The target was a PadR family transcriptional regulator from a Gemmatimonadota bacterium.

Target sequence: MSALDVESFLPLHPHSFRILVALREEEQHGYALVKALEADPGVARKIMPANLYRRIRTLHEQRLIEETDERPDPALDDQRRRYFTVTPLGEAVARAEAMRLKSLVDQAADLLSPRA

Starting minibinder sequence: GPLTEKEKEKVKTLFLLFVIVLSKGGDPKKLAKLFKIYKKFSKKQQQLAIDFVQDYIDEADEDDPPEFMKLVRELLPTLQKIYNQ

Predicted complex (target, then binder):
Amino acid sequence: MSALDVESFLPLHPHSFRILVALREEEQHGYALVKALEADPGVARKIMPANLYRRIRTLHEQRLIEETDERPDPALDDQRRRYFTVTPLGEAVARAEAMRLKSLVDQAADLLSPRA
Amino acid sequence: GPLTEKEKEKVKTLFLLFVIVLSKGGDPKKLAKLFKIYKKFSKKQQQLAIDFVQDYIDEADEDDPPEFMKLVRELLPTLQKIYNQ
Repeated sequence: MSALDVESFLPLHPHSFRILVALREEEQHGYALVKALEADPGVARKIMPANLYRRIRTLHEQRLIEETDERPDPALDDQRRRYFTVTPLGEAVARAEAMRLKSLVDQAADLLSPRA
Repeated sequence: GPLTEKEKEKVKTLFLLFVIVLSKGGDPKKLAKLFKIYKKFSKKQQQLAIDFVQDYIDEADEDDPPEFMKLVRELLPTLQKIYNQ
């Protein structure tokens, strides 16, 4: 992976960034992705928005995430296995996006102070 | 009664797997495994999966590859046929 390859993915769609972050935070099973999607302000409680599934498909096509177990779980009961994981490229892209966002926030740090 | 959160999560996971398999061209062996899981779902779970596919179609985006969307549109009647059995 080169720095030029990583930078070609930036800026990430905000939902793409949140998906990558969520997949890094849960080490045990694939439900971390479901939880992150439900925490998104635009996600309906009963039905995930199509645009979020579209983000997952795009990340997969970009090889930023990949399946960890190609066998579908017949009962979907095995919560010890992840269904998706962040690739080495996905990790590098997520880190670069985090740094990009931090730089932007640092440039406008006074906006984080309450006015009264 | 209403679906539990665990039952909903199984449906969400299965739908994600359908999307990934279809994005790779819809390998029949992988699809057969996913349909086997779907057939074991309750009627409420199957209806939720149908709703997810319908919502995906209704919110189609110009960035969706045409061949991928053709497979997604073909998935819907297959799920409905199984649901009605």

All structures and changes in binding described here were computed predictions, and none was confirmed by measurement.

## Candidate 1: Leu17→Asp

Leu17, in the binder's first helix, rested against target Pro72. When Leu17→Asp was modeled, it appeared to enhance binding greatly. Asp17 formed a salt bridge with target Arg82 and the pose shifted, trading a few packing contacts for links that included binder Glu9 to target Arg81 and binder Lys10 to target Gln79. A carboxylate probably suited this arginine-rich patch better than a hydrocarbon did. This candidate became the reference, the design on which further mutations were made and judged.

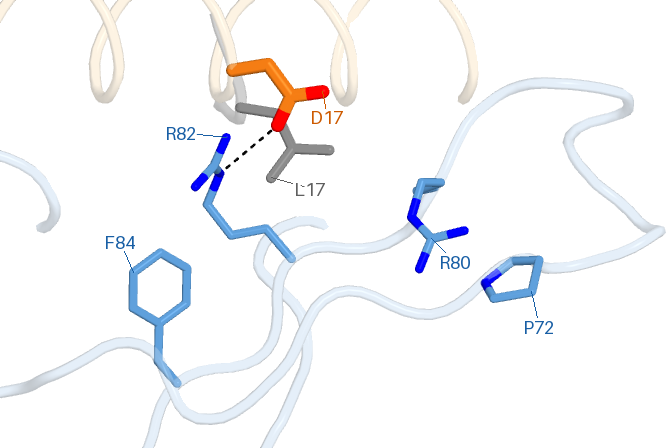
Leu17→Asp, with the old side chain in gray, the new one in orange, and target Pro72, Arg80, Arg82 and Phe84 in blue. Only one of the repeated predictions is pictured each time, with dashes for its possible hydrogen bonds; the text follows the consensus of the predictions, so the two can differ.

## Candidate 2: Glu5→Ser, Phe15→Ile, Ile20→Lys

In the first helix, Glu5 grazed target Tyr31, Phe15 lay against target Tyr53, and Ile20 met target Arg82 and Phe84. Together, the mutations were predicted to reduce affinity sharply, and the reference was kept. No reliable bound arrangement emerged. A lysine beside target Arg82 might have been repelled, but its effect could not be separated from the others.

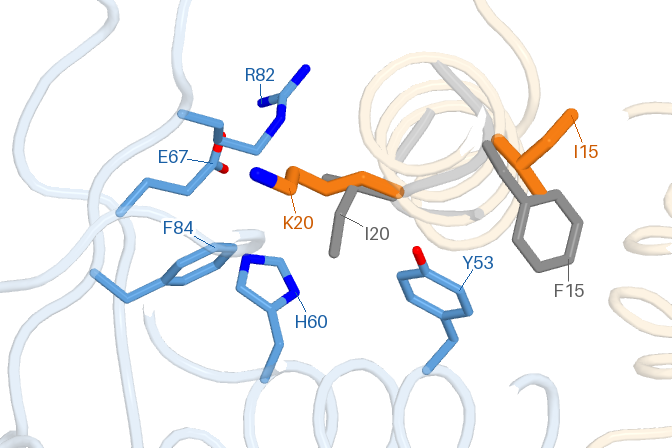
Ile20→Lys and Phe15→Ile laid onto the reference pose, with target Tyr53, His60, Glu67, Arg82 and Phe84.

## Candidate 3: Lys10→Ser, Thr13→Leu, Asp63→Phe

Binder Lys10 held a target loop, touching Leu76, pairing with Asp77 and making a backbone hydrogen bond with Gln79. Binder Thr13 also touched Leu76, while binder Asp63 skimmed target Arg57. Given these mutations, the binder was expected to bind far worse, and they were dropped. Ser10 and Phe63 found no lasting partner, and Leu13 only brushed target Tyr31 and Arg81. Losing the lysine's hold on the loop plausibly contributed.

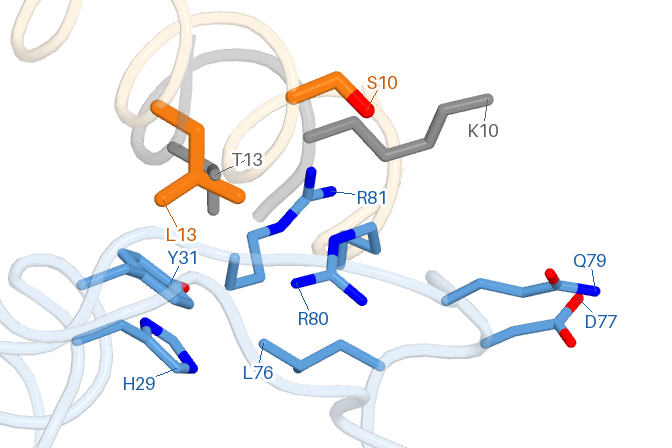
Thr13→Leu and Lys10→Ser, with target His29, Tyr31, Leu76, Asp77, Gln79, Arg80 and Arg81.

## Candidate 4: Lys12→Tyr, Tyr56→Phe, Pro66→Glu

Binder Lys12 touched target Tyr31 and made a backbone hydrogen bond with target Tyr53. Tyr56, in the binder's third helix, covered target Ala50, Tyr53 and Arg54, whereas Pro66 in the fourth had no persistent contact. The predicted effect on target engagement was a large reduction, so the reference stood. The complex could not be modeled with confidence, leaving no contacts to show which mutation was responsible.

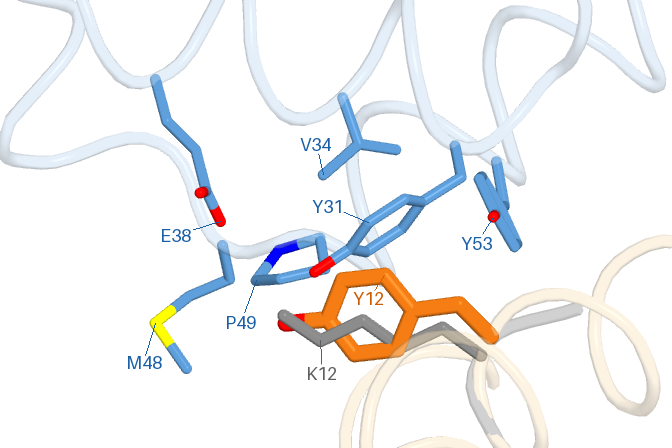
Lys12→Tyr, with target Tyr31, Val34, Glu38, Met48, Pro49 and Tyr53.

## Candidate 5: Phe68→Arg

Phe68, in the binder's fourth helix, leaned on target Arg57. The binder with Phe68→Arg underperformed the reference in the prediction and was set aside. Arg68 gained a salt bridge with target Glu61, but neither it nor binder Pro65 now lay against Arg57. An aromatic face is a good partner for an arginine, and the new ion pair apparently did not make up for its loss.

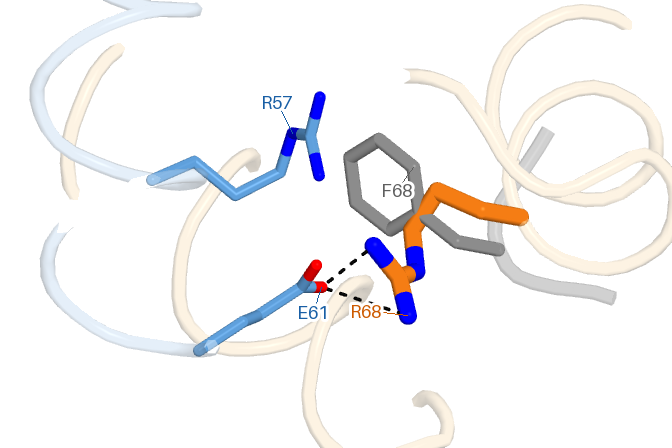
Phe68→Arg, with target Arg57 and Glu61.

## Candidate 6: Asp17→Val, Glu59→Val, Ala60→Lys

Binder Asp17 paired with target Arg82. Binder Glu59 shared a backbone hydrogen bond with target Arg54, which the binder's Ala60 just reached. Modeled together, the mutations appeared to impair binding severely, and none was kept. Val17 met target Pro74, Val59 retained the backbone bond and added target Ala50, and Lys60 had no stable contact. The links gained in candidate 1 disappeared, suggesting that removal of the aspartate was part of the cost.

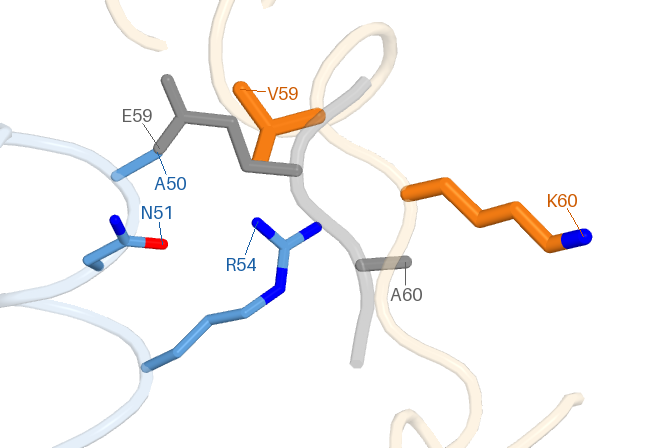
Glu59→Val and Ala60→Lys, with target Ala50, Asn51 and Arg54.

## Candidate 7: Val21→Glu, Asp55→Leu, Glu59→Ile

Binder Val21 and Asp55 made glancing contact with target Arg82 and Ala50, respectively, and binder Glu59 had its backbone bond with target Arg54. This combination was computed to be strongly affinity-reducing and was not carried forward. Leu55 and Ile59 between them covered target Met48, Ala50 and Asn51, but Glu21 found no partner. The backbone bond was lost, as were links to target Asp78 and Gln79, and these losses may have outweighed the added hydrophobic contact.

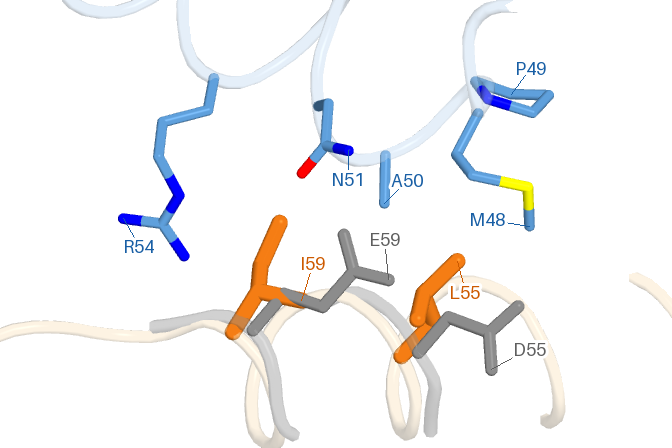
Glu59→Ile and Asp55→Leu, with target Met48, Pro49, Ala50, Asn51 and Arg54.

## Candidate 8: Leu14→His

Leu14, in the binder's first helix, scarcely reached target Gln79. With histidine there, the binder was expected to bind worse, so leucine stayed. His14 made the same marginal contact, which explained little. In the binder's second helix, however, Ile37 left target Gln79 and Lys40 lost its salt bridge with target Asp78, so the leucine may have helped position the binder's own helices.

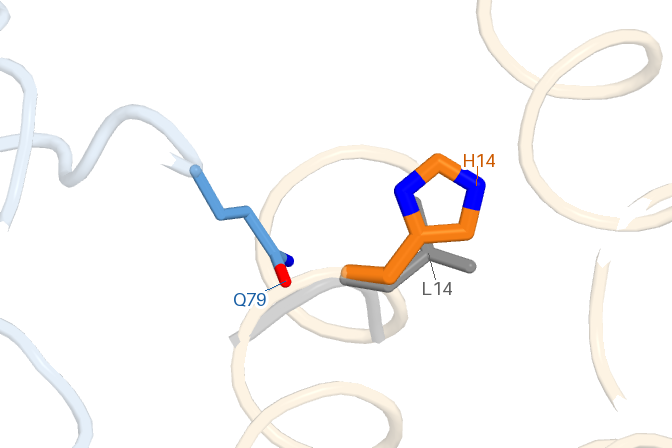
Leu14→His, with target Gln79.

## Candidate 9: Glu9→Leu, Ile37→Ser, Asp61→Gln

Binder Glu9 lay against target Tyr31 and Leu76 and paired with target Arg81. Binder Ile37 touched target Gln79, and Asp61, in a binder loop, paired with target Arg55. Predicted engagement was reduced relative to the reference, which was retained. Leu9 kept only Tyr31, Ser37 fell out of contact, and Gln61 settled against target Arg54. Giving up salt bridges to the target's arginines was a likely cause.

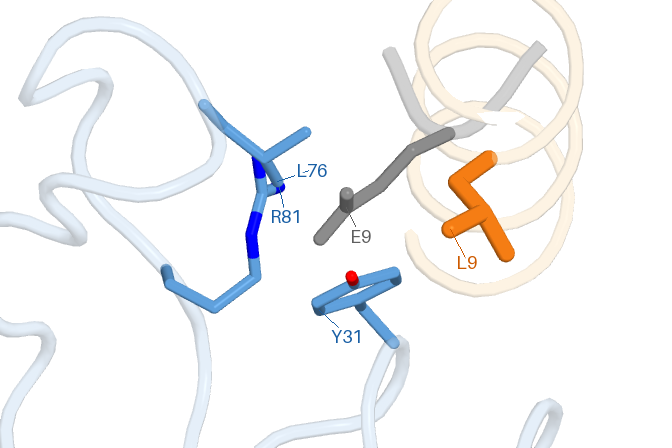
Glu9→Leu, with target Tyr31, Leu76 and Arg81.

## Candidate 10: Lys12→Arg

Binder Lys12 sat against target Tyr31, with a backbone hydrogen bond to target Tyr53. The binder with Lys12→Arg roughly matched the reference in predicted binding and did not replace it. Arg12 stayed on Tyr31 and exchanged the hydrogen bond for a salt bridge with target Glu38. One long, positively charged side chain seemed able to stand in for the other.

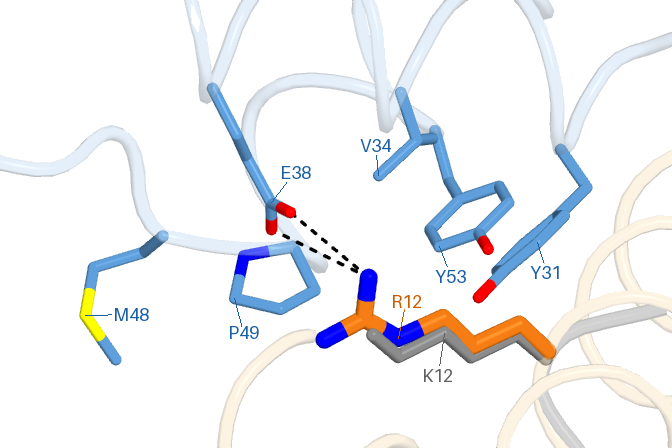
Lys12→Arg, with target Tyr31, Val34, Glu38, Met48, Pro49 and Tyr53.

## Candidate 11: Tyr56→Ile

Binder Tyr56 spanned Ala50, Tyr53 and Arg54 on a target helix. In the model, Tyr56→Ile appeared to weaken binding greatly, and tyrosine was retained. Ile56 kept Ala50 and a backbone hydrogen bond with Arg54 but lost the remaining packing. Nearby, binder Glu59 and Asp61 lost their links to target Arg54 and Arg55. A short, branched side chain probably could not cover the same surface or support the adjoining binder loop.

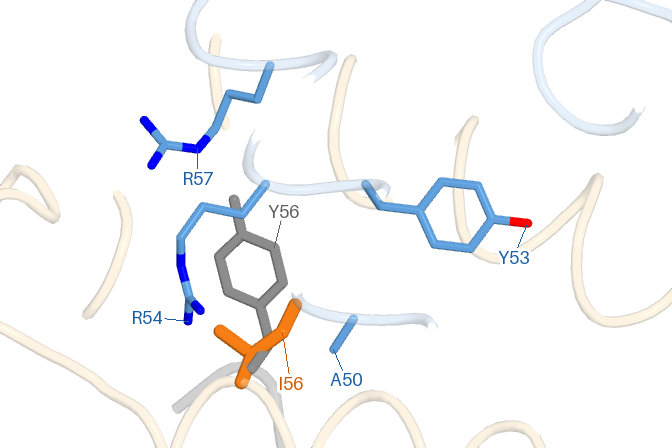
Tyr56→Ile, with target Ala50, Tyr53, Arg54 and Arg57.

## Candidate 12: Val19→Ala

Val19, in the binder's first helix, pressed against target Arg57. Val19→Ala was an affinity-reducing change in the prediction and was discarded. Ala19 hardly reached the arginine, and binder Pro65 lost contact with it too, although binder Phe52 gained target Ala50 and Tyr53. Valine's extra methyl groups likely filled space beside Arg57 that alanine left open.

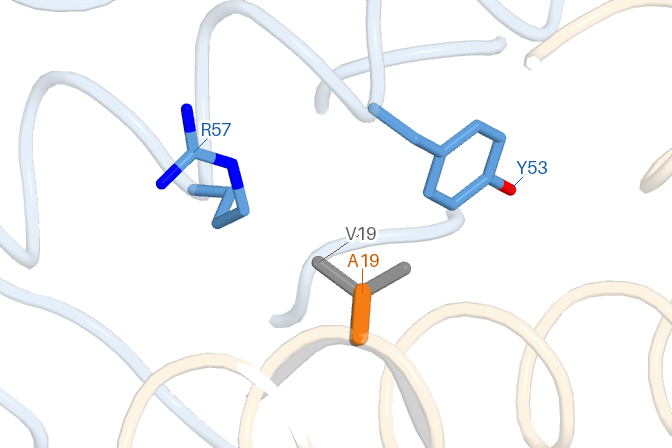
Val19→Ala, with target Tyr53 and Arg57.

## Candidate 13: Glu9→Ile, Thr13→Ser, Glu59→Val

Binder Glu9 contacted target Tyr31, Leu76 and Arg81, binder Thr13 shared Leu76, and binder Glu59 bonded with target Arg54. Given these mutations, the binder was expected to bind much worse, and the reference stood. Ile9 preserved the packing but not the salt bridge, Ser13 hydrogen-bonded to Arg81, and Val59 kept the backbone bond. A neutral hydroxyl may have been a poor substitute for a charged partner to Arg81, and contacts with target Gln79 were also lost.

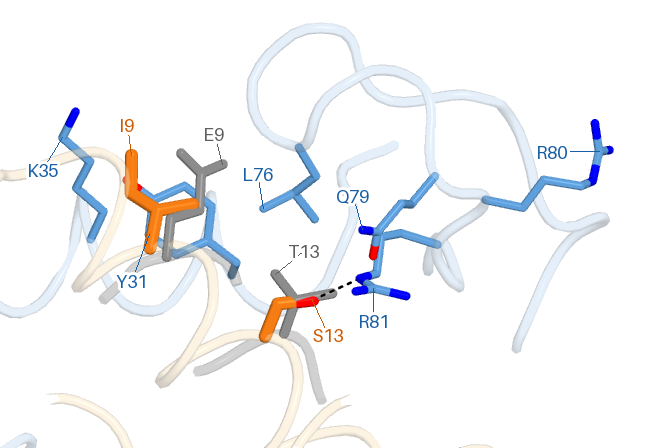
Glu9→Ile and Thr13→Ser, with target Tyr31, Lys35, Leu76, Gln79, Arg80 and Arg81.

## Candidate 14: Lys12→Thr

Binder Lys12 still engaged target Tyr31 and Tyr53. The computed effect of Lys12→Thr was weaker engagement, so it was not adopted. Thr12 touched both tyrosines but lacked the backbone hydrogen bond with Tyr53. Since arginine had lost that bond without a predicted penalty, threonine's shorter reach or poorer fit in a helix was the likelier explanation.

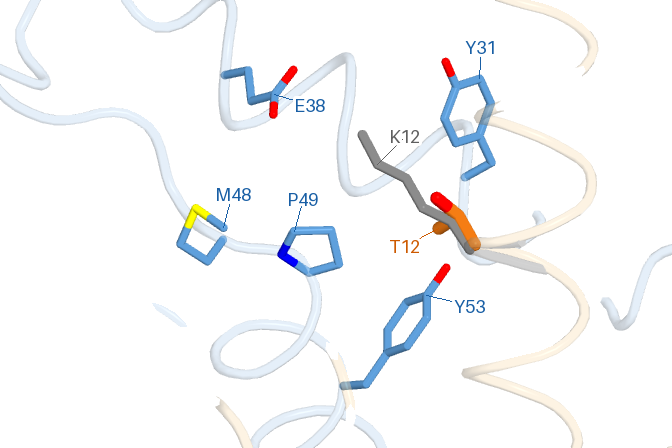
Lys12→Thr, with target Tyr31, Glu38, Met48, Pro49 and Tyr53.

## Candidate 15: Phe15→Met

Phe15, in the binder's first helix, rested on target Tyr53. The binder with Phe15→Met was predicted to outbind the reference and took its place. Met15 reached target Met48, while binder Phe52 gained contact with target Ala50 and Tyr53. The flexible, unbranched methionine may have left room for that ring while supplying hydrophobic contact of its own.

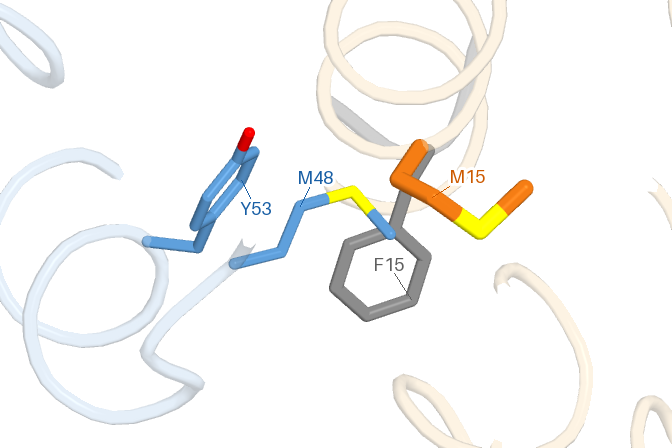
Phe15→Met, with target Met48 and Tyr53.

## Candidate 16: Lys10→Gln, Lys12→Val, Thr13→Phe

In the new reference, binder Lys10 held target Leu76, Asp77 and Gln79, and binder Thr13 touched Leu76. Binder Lys12 lay along target Tyr31, Ile47 and Met48 and paired with target Glu38. When modeled, the mutations appeared to impair binding heavily and were dropped. Gln10 only grazed Gln79, Val12 kept just Tyr31, and Phe13 met target His29, Tyr31 and Arg81. The added aromatic contact probably could not offset the loss of the lysines' salt bridges.

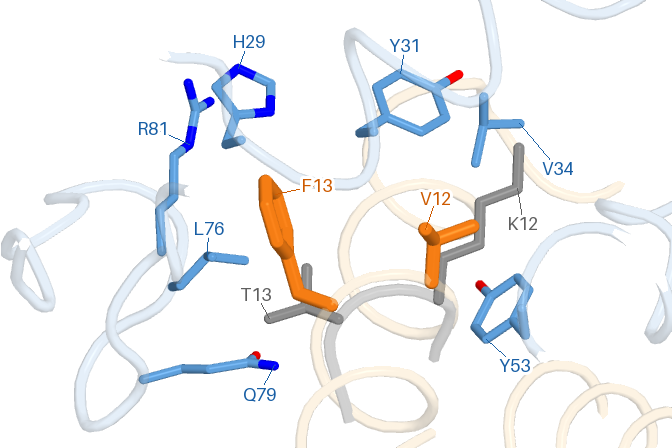
Lys12→Val and Thr13→Phe, with target His29, Tyr31, Val34, Tyr53, Leu76, Gln79 and Arg81.

## Candidate 17: Leu16→Arg

Binder Leu16 sat among target Gly30, Tyr53, Ile56 and Phe84. Leu16→Arg was predicted to cause a large loss of affinity, and leucine remained. The variant had no dependable placement on the target. This largely nonpolar pocket presumably could neither fit the longer side chain nor compensate for burying its charge.

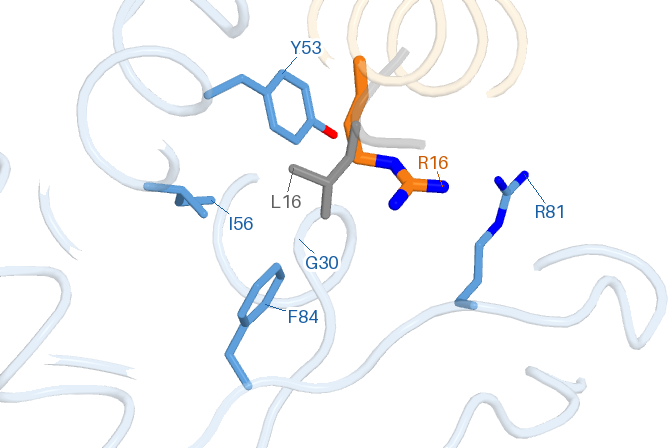
Leu16→Arg, with target Gly30, Tyr53, Ile56, Arg81 and Phe84.

## Candidate 18: Lys12→Tyr, Ile20→Met, Lys40→Asn

Binder Lys12 contacted target Tyr31, Glu38, Ile47 and Met48, binder Ile20 met target Arg82 and Phe84, and binder Lys40 paired with target Asp78. With these mutations, the binder was expected to bind better, and it became the reference. Tyr12 nestled against target Tyr31, Pro49 and Tyr53, making a backbone hydrogen bond with the last. Met20 reached target His60 and Arg82, Asn40 had no regular partner, and binder Glu5 gained bonds to target Tyr31 and Lys35.

The new packing plausibly outweighed the lost salt bridges, although no single mutation could be credited. Lys12→Tyr had also appeared in candidate 4, a reminder that a combination's result need not apply to each member.

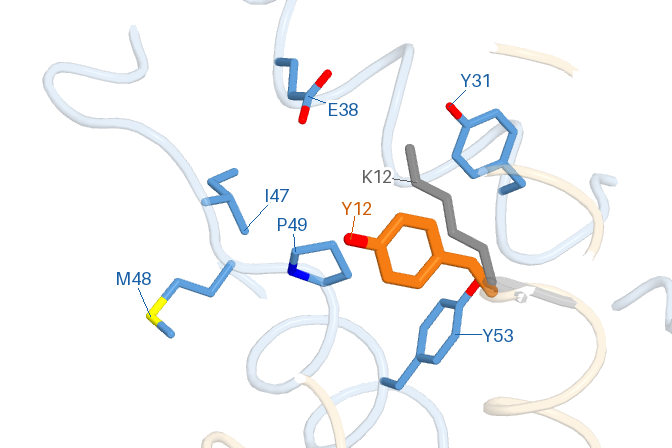
Lys12→Tyr, with target Tyr31, Glu38, Ile47, Met48, Pro49 and Tyr53.

## Candidate 19: Lys6→Glu

Lys6, near the start of the binder's first helix, touched target Ala75 and hydrogen-bonded to its backbone. Predicted engagement after Lys6→Glu was comparable to that of the reference, which was kept. Glu6 still touched Ala75 without the hydrogen bond, suggesting that neither that bond nor the sign of the charge mattered much here.

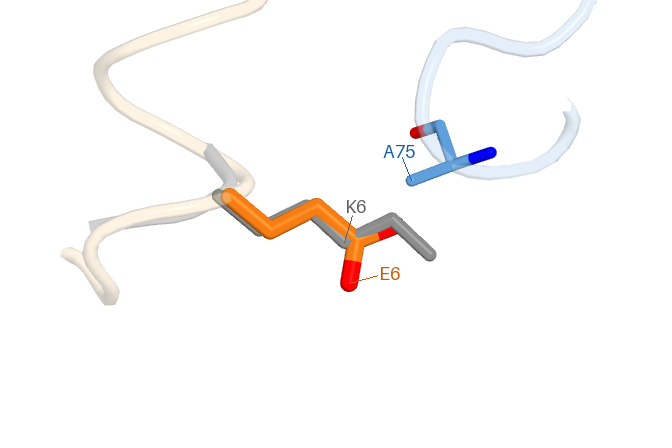
Lys6→Glu, with target Ala75.

## What the predictions favored

The best design overall was candidate 18, which carried Lys12→Tyr, Phe15→Met, Leu17→Asp, Ile20→Met and Lys40→Asn and was predicted to bind far better than the start.

Final sequence: GPLTEKEKEKVYTLMLDFVMVLSKGGDPKKLAKLFKIYKNFSKKQQQLAIDFVQDYIDEADEDDPPEFMKLVRELLPTLQKIYNQ

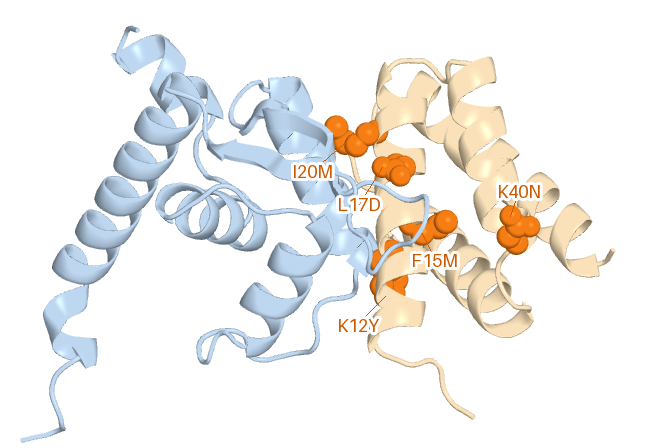
The whole final complex, with the target in pale blue, the binder in pale orange, and side chains that differ from the start as orange spheres.

The predictions favored a first helix with a hydrophobic center and charged flanks. On the binder, that meant leucine at 16 for the pocket by target Tyr53 and Phe84, valine rather than alanine at 19, and methionine rather than phenylalanine at 15. Aspartate at 17, facing target Arg82, brought the largest predicted gain. Binder position 12 accepted long side chains, and tyrosine there was favored in company with Met20 and Asn40. Binder Glu9 and Lys10 complemented target Arg81 and Asp77, although they were changed only in combinations.

Elsewhere, the models preferred aromatic rings at binder positions 56 and 68, against target Arg54 and Arg57. The best design also kept an acidic loop, with its Asp61, Asp63 and Asp64 facing target Arg54 and Arg55.

The predictions argued against arginine at binder positions 16 and 68, histidine at 14, and short, branched side chains at 12 and 56. Combinations that traded the binder's interface acids for hydrophobic residues were also consistently disfavored, even when they added contacts.